# Nanobody design against a flavin reductase family protein

The target is a flavin reductase family protein from Pseudomonadota, and the sequence used may be one domain of it.

Target sequence: MRSHPTPADFPALFFRSALGRFPTGVTVITAEHPDAGTPLGLTISSFSSVSLEPPMVLWTLTHTAASLSAFKKLDRYVIHVLSASQVDLARRFAKGPQAERFTGLALERAPNGTLMLADTHCAAWFECHNTQRHEAGDHTIFVGQVEHCHRQLLSPLIYHAGDFELTPGSEPLSRN

The binder is a 112-residue nanobody (VHH), numbered sequentially along its chain rather than by an antibody scheme.

Starting design: EVQLVESGGGLVQAGGSLRLSCVASGILTDDSLMAWYRQPPGNERDWVATIWRDSIKYADSVKGRFTVSRDNAKNTLYLQMNSLEPEDTATYYCWDILRNIWGQGTLVTVSS

Here is the predicted structure of the unmutated complex.
Amino acid sequence: MRSHPTPADFPALFFRSALGRFPTGVTVITAEHPDAGTPLGLTISSFSSVSLEPPMVLWTLTHTAASLSAFKKLDRYVIHVLSASQVDLARRFAKGPQAERFTGLALERAPNGTLMLADTHCAAWFECHNTQRHEAGDHTIFVGQVEHCHRQLLSPLIYHAGDFELTPGSEPLSRN
Amino acid sequence: EVQLVESGGGLVQAGGSLRLSCVASGILTDDSLMAWYRQPPGNERDWVATIWRDSIKYADSVKGRFTVSRDNAKNTLYLQMNSLEPEDTATYYCWDILRNIWGQGTLVTVSS
Repeated sequence: MRSHPTPADFPALFFRSALGRFPTGVTVITAEHPDAGTPLGLTISSFSSVSLEPPMVLWTLTHTAASLSAFKKLDRYVIHVLSASQVDLARRFAKGPQAERFTGLALERAPNGTLMLADTHCAAWFECHNTQRHEAGDHTIFVGQVEHCHRQLLSPLIYHAGDFELTPGSEPLSRN
Repeated sequence: EVQLVESGGGLVQAGGSLRLSCVASGILTDDSLMAWYRQPPGNERDWVATIWRDSIKYADSVKGRFTVSRDNAKNTLYLQMNSLEPEDTATYYCWDILRNIWGQGTLVTVSS
């Protein structure tokens, strides 16, 4: 009784709509495939801070993601916090074959050699060494220690209620 | 502006060999991250091999048969393909990953 949670009394779609009431930033996470050495990239809205000393962050990845097995094996990635002008980048990295996601985008290596987007004008980026992985329901939690970071004072891209918005008080970039 | 041009494709019988070249119009160095991909007829592009510095990685389907090398003085990436099988039939592409530039491809046909 006390050792186990009560089963949910709501459907998954209602839960998702409730989660959508909490606005988040938007990130693109890039890495090198551990077996192929080719670029990986995906859009993630589950980024959060964990610790200041040492500097640590987390994010989560659904077990249905095609890139999950690669991220369970690799140790390094760069998290890019997208700016309000980068809605198209967020959409591009949300789906499709990995090589096609990078169309028209140059890459570079972050200071410790991790693949990252070049000249993206993102609001911030974090070069991470992943230190922990935790299974949690239908997601895996990734905990990374930040080795290098950068920021620009740009308006961030906001994800809210299943849609992208600008920083509060700005005009919406798109509506559907 | 920077271009990659593959060559060396052609028709070969099963068990044969071909050497593909990828000539870059820009400078290649050991820090260039380069890959070979192939696209079988009617299918998506599949990863073949990646080279960065001394690190060379191969798809399981080509390990032991294919060898990647680079000649930086000639700005050329090579793919030596031995013991070719009909399943190796594809258009082969090179990719400069950091610059995100693909070549136009060279067709390899392996007949049984």

The site spans two stretches of the target. One runs from Glu32 to Pro39, a loop flanked by strand residues. The other includes helical Ala99 and Phe102, the loop from Thr103 to Ala106, and strand residues Leu107 to Arg109, with Leu115 nearby. All structures and effects on binding described here are computed, not measured.

## 1. L98I

Changing the binder's CDR3 residue Leu98 to isoleucine reduces predicted binding relative to the starting design. Both residues pack against target Leu107 and share a backbone-to-backbone hydrogen bond with it, and binder Lys57 adds a contact with target Asp35. The contacts do not explain the loss, though branching next to the backbone may fit less well here. Leucine stays.

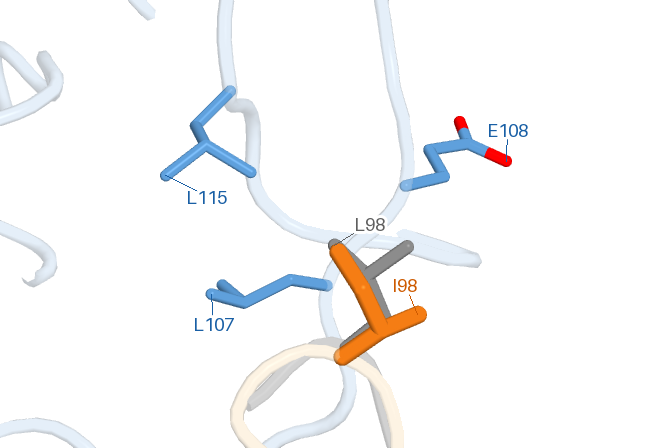
L98I is shown beside target Leu107, Glu108 and Leu115, with the old side chain gray, the new one orange and target residues blue. In every panel, a dashed line is a polar contact in that particular model; a bond that most other predictions lack is treated as absent in the text.

## 2. L98F

With phenylalanine at the same position, the modelled interface deteriorates sharply. The mutant cannot be placed on the target with confidence, so its contacts are unknown. A rigid ring may be too bulky for the space where leucine meets target Leu107, and the change is dropped.

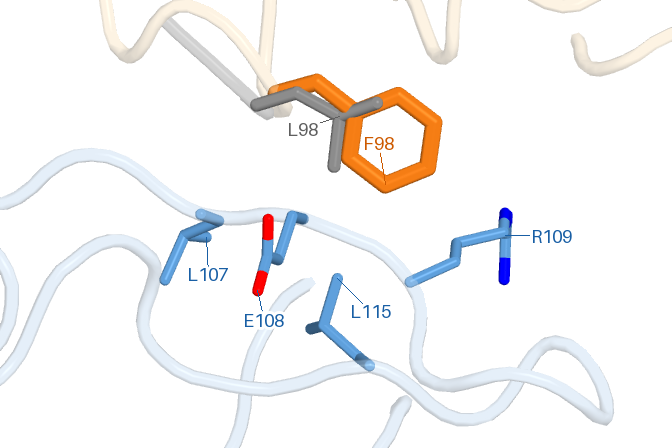
L98F is shown with target Leu107, Glu108, Arg109 and Leu115.

## 3. T50V

Predicted binding is greatly reduced when Thr50, in the binder's CDR2, becomes valine. Threonine hydrogen-bonds to the backbone of target Ala36 and rests against Gly37, while the mutant has no dependable binding geometry. Valine is similar in shape but lacks the hydroxyl, which suggests that this polar link matters. The starting design remains the running best.

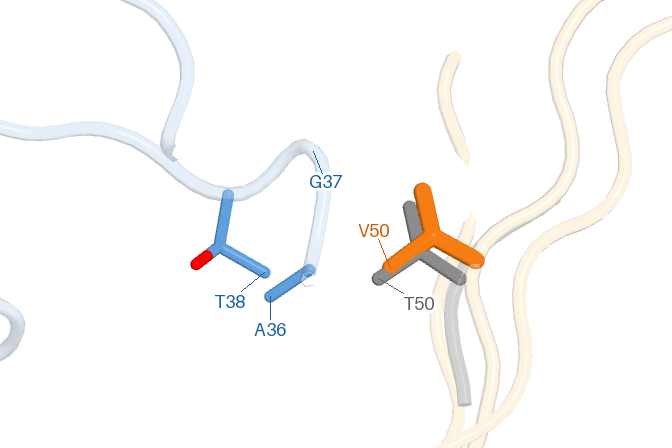
T50V is shown with target Ala36, Gly37 and Thr38.

## 4. L98M

Methionine in place of binder Leu98 improves the modelled interface. It preserves the backbone hydrogen bond and packing with target Leu107, and also reaches Glu108 and Leu115. A long, flexible, unbranched side chain probably follows this surface better than a branched or aromatic one. L98M is carried forward in the new running best.

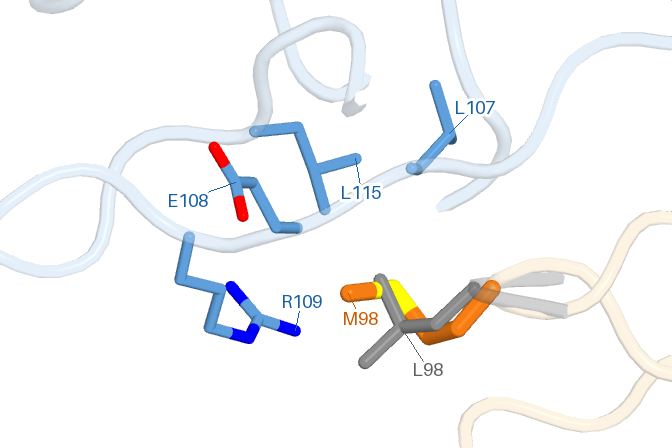
L98M is shown with target Leu107, Glu108, Arg109 and Leu115.

## 5. N100D

Replacing Asn100 in the binder's CDR3 with aspartate greatly reduces predicted binding. Asparagine hydrogen-bonds to the backbone of target Phe102 and Leu105 and packs against Leu105, but no reliable arrangement emerges for the mutant. Aspartate may be unwelcome because it brings a negative charge close to backbone carbonyls and cannot donate a hydrogen bond to them. The change is discarded.

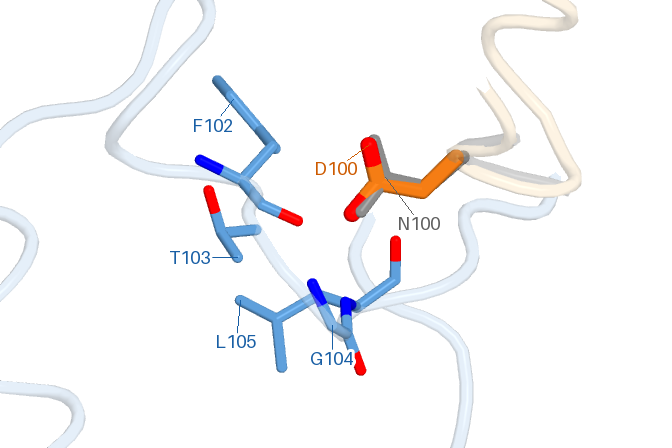
N100D, laid onto the earlier design's pose, is shown with target Phe102, Thr103, Gly104 and Leu105.

## 6. W52Y

Predicted binding is improved when the binder's CDR2 residue Trp52 becomes tyrosine. Tryptophan only packs against target Arg109, whereas tyrosine both packs and hydrogen-bonds there. Elsewhere, binder Trp102 loses its contact with target Ala99. The gain could come from the new bond or from shedding the larger ring, and this mutant cannot separate the two. W52Y joins L98M in the running best.

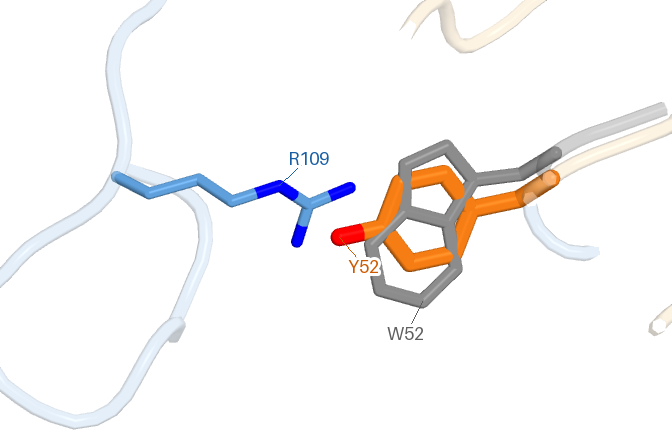
W52Y is shown with target Arg109.

## 7. T50R

Arginine at binder position 50 makes the modelled interface deteriorate badly. Threonine's contacts with target Ala36 and Gly37 give way to an uncertain placement of the whole binder. Arginine can donate hydrogen bonds, but it is probably too long for a spot so close to the target backbone. Together with the valine mutant, this points to a need for a small polar side chain, and Thr50 is kept.

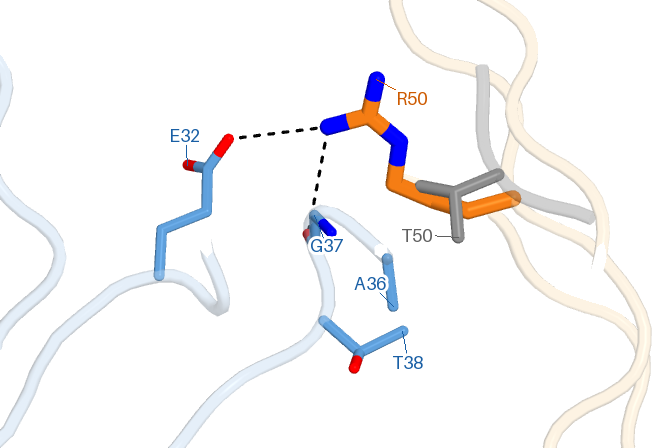
T50R is shown with target Glu32, Ala36, Gly37 and Thr38.

## 8. L33I

Exchanging Leu33 in the binder's CDR1 for isoleucine brings a large reduction in predicted binding. Leucine packs against target Leu115, while isoleucine only grazes Gly37, Arg109 and Leu115. Binder Trp102 regains its contact with target Ala99, which evidently does not compensate. The two side chains are isomers, so shape is the likely cause, and leucine is retained.

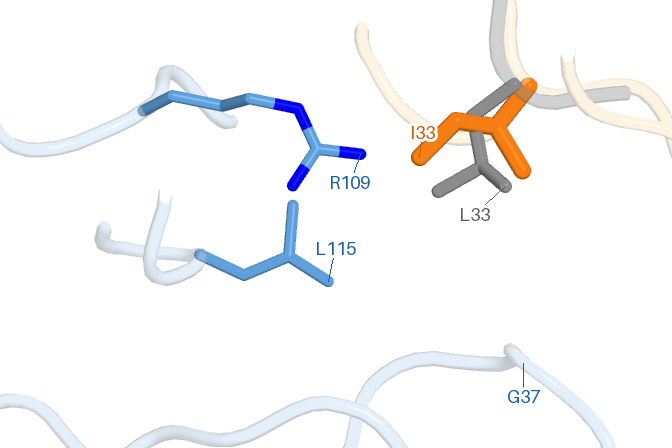
L33I is shown with target Gly37, Arg109 and Leu115.

## 9. K57W

The modelled interface deteriorates severely with tryptophan in place of Lys57, in the binder's CDR2. In the running best, lysine hydrogen-bonds to the backbone of target Pro34 and lies against Ala36. The mutant yields no trustworthy model of the complex, perhaps because a large double ring cannot settle against this loop. Lys57 stays.

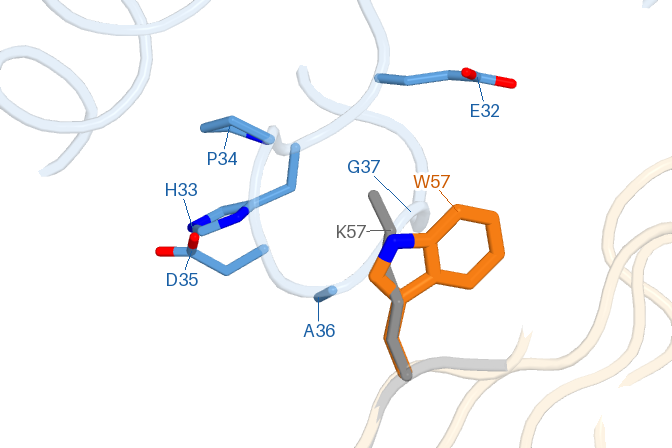
K57W is shown with the target stretch from Glu32 to Gly37.

## 10. M98I

Changing binder Met98 to isoleucine reduces predicted binding. The backbone hydrogen bond and packing with target Leu107 survive, but the contacts with Glu108 and Leu115 disappear. This supports the idea that methionine's reach is useful, and Met98 is kept.

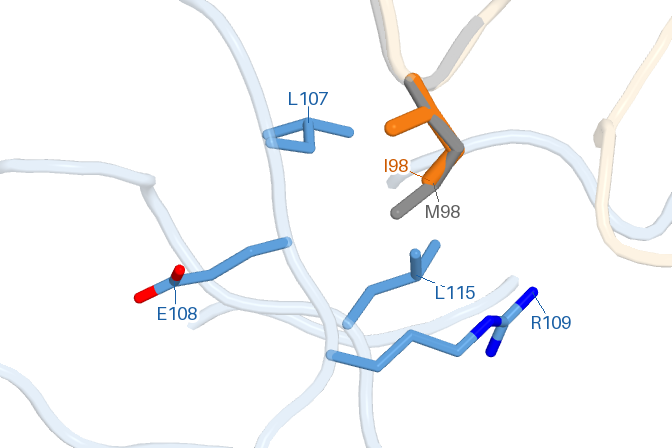
M98I is shown with target Leu107, Glu108, Arg109 and Leu115.

## 11. N100G

With glycine replacing binder Asn100, the modelled interface improves greatly. Asparagine's contacts with target Phe102 and Leu105 give way to a backbone-to-backbone hydrogen bond with Gly104. Other binder residues also gain packing: Tyr37 and Trp102 against target Ala99, and Trp95 against target Phe102.

Removing the side chain probably lets CDR3 sit closer, bringing the aromatic residues onto the target helix. Asparagine's hydrogen bonds are dispensable in the model, so the aspartate result more likely reflects its charge than their loss. N100G is carried forward with L98M and W52Y.

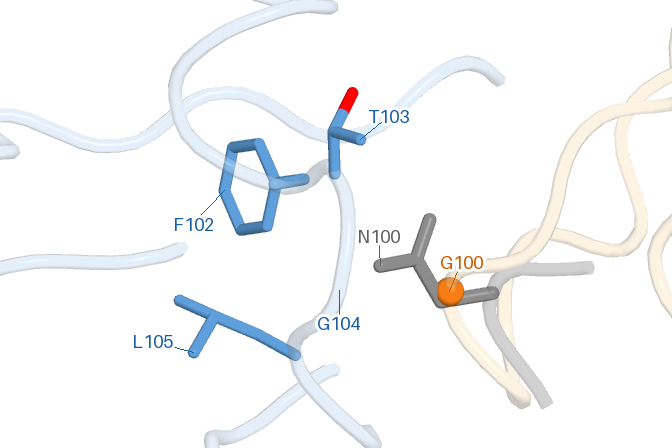
N100G is shown with target Phe102, Thr103, Gly104 and Leu105.

## 12. G100R

Putting arginine at binder position 100 sharply reduces predicted binding. Where glycine bonds to the backbone of target Gly104, the mutant gives no convincing placement from which to read contacts. A long, charged side chain plausibly obstructs the close approach that glycine allows. The running best keeps Gly100.

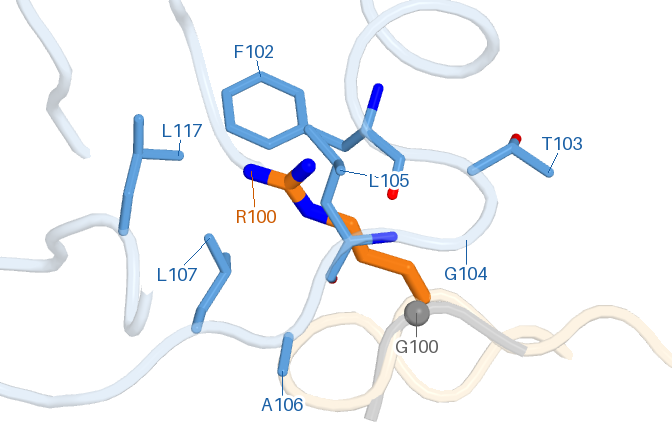
G100R, laid onto the earlier design's pose, is shown with target Phe102 through Leu107 and Leu117.

## 13. K57H

Predicted binding is essentially unchanged when binder Lys57 becomes histidine. The hydrogen bond moves from the backbone of target Pro34 to that of Asp35, packing on Ala36 persists, and packing on Asp35 is added. The loop seems to accept different polar partners that are less bulky than tryptophan. With no clear gain, lysine remains.

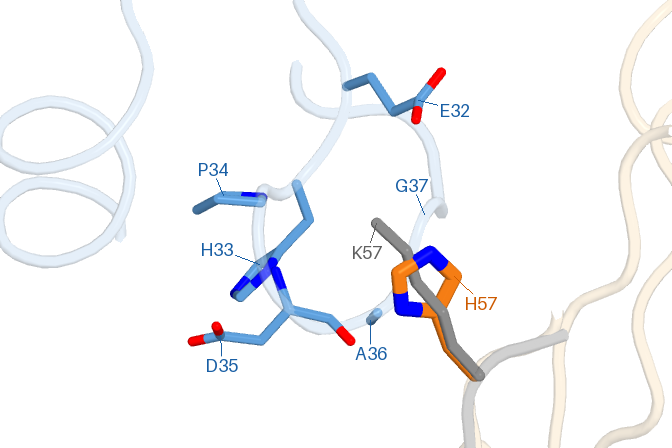
K57H is shown with the target stretch from Glu32 to Gly37.

## 14. Y52G

Glycine in place of binder Tyr52 leaves the modelled interface about as good as before. The hydrogen bond and packing with target Arg109 vanish, and glycine makes no lasting contact, although binder Lys57 now touches target Gly37. The Arg109 contact therefore appears optional, and the earlier gain from W52Y may owe more to removing tryptophan than to adding a bond. Tyrosine is retained.

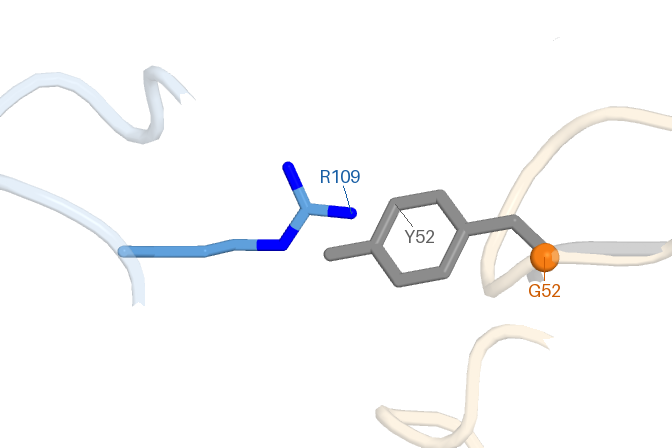
Y52G is shown with target Arg109.

## 15. G100W

Tryptophan at binder position 100 causes the modelled interface to deteriorate markedly. It packs against target Phe102, Thr103 and Gly104, but glycine's backbone hydrogen bond is lost. Binder Tyr37 leaves target Ala99, and binder Trp95 leaves both Ala99 and Phe102. New contacts from binder Lys57 to target Asp35 and binder Ile97 to target Thr38 do not make up for this. The ring appears to wedge its neighbours away from the helix, and the change is rejected.

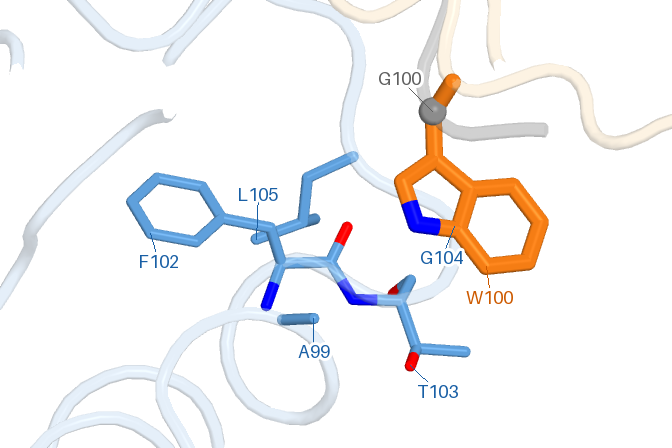
G100W is shown with target Ala99, Phe102, Thr103, Gly104 and Leu105.

## What the target favors

The best design overall carries W52Y, L98M and N100G. Its predicted binding is greatly improved over the start, and its interface is modelled with confidence.

Final design: EVQLVESGGGLVQAGGSLRLSCVASGILTDDSLMAWYRQPPGNERDWVATIYRDSIKYADSVKGRFTVSRDNAKNTLYLQMNSLEPEDTATYYCWDIMRGIWGQGTLVTVSS

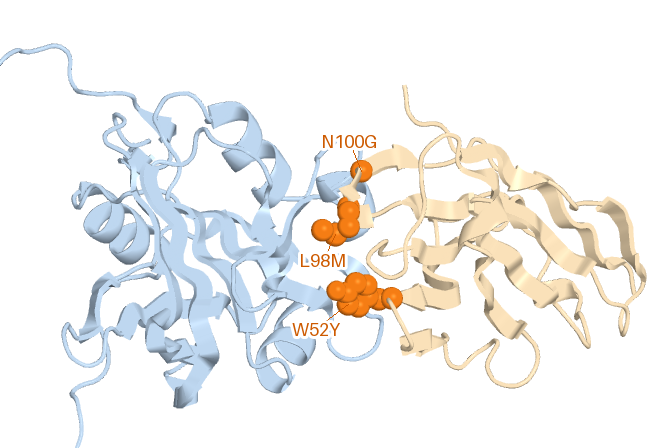
The whole final complex is shown with the target pale blue, the binder pale orange and side chains that differ from the start as orange spheres.

The predictions favor a CDR3 that lies close to the target and bonds backbone to backbone with Gly104 and Leu107. That means glycine at binder position 100 and a flexible, unbranched methionine at 98 to reach target Leu107, Glu108 and Leu115. They also favor leucine at binder position 33 against target Leu115, and a small polar threonine at 50 against the target's Ala36 backbone.

Binder Tyr37, Trp47, Trp95, Ile97 and Trp102 supply packing across target Ala36, Thr38, Pro39, Ala99, Phe102 and Thr103, though none is varied here. Binder positions 52 and 57 are more forgiving, accepting tyrosine or glycine and lysine or histidine, respectively.

The predictions argue against charge or bulk at binder position 100, isoleucine at 33 or 98, phenylalanine at 98, valine or arginine at 50, and tryptophan at 52 or 57.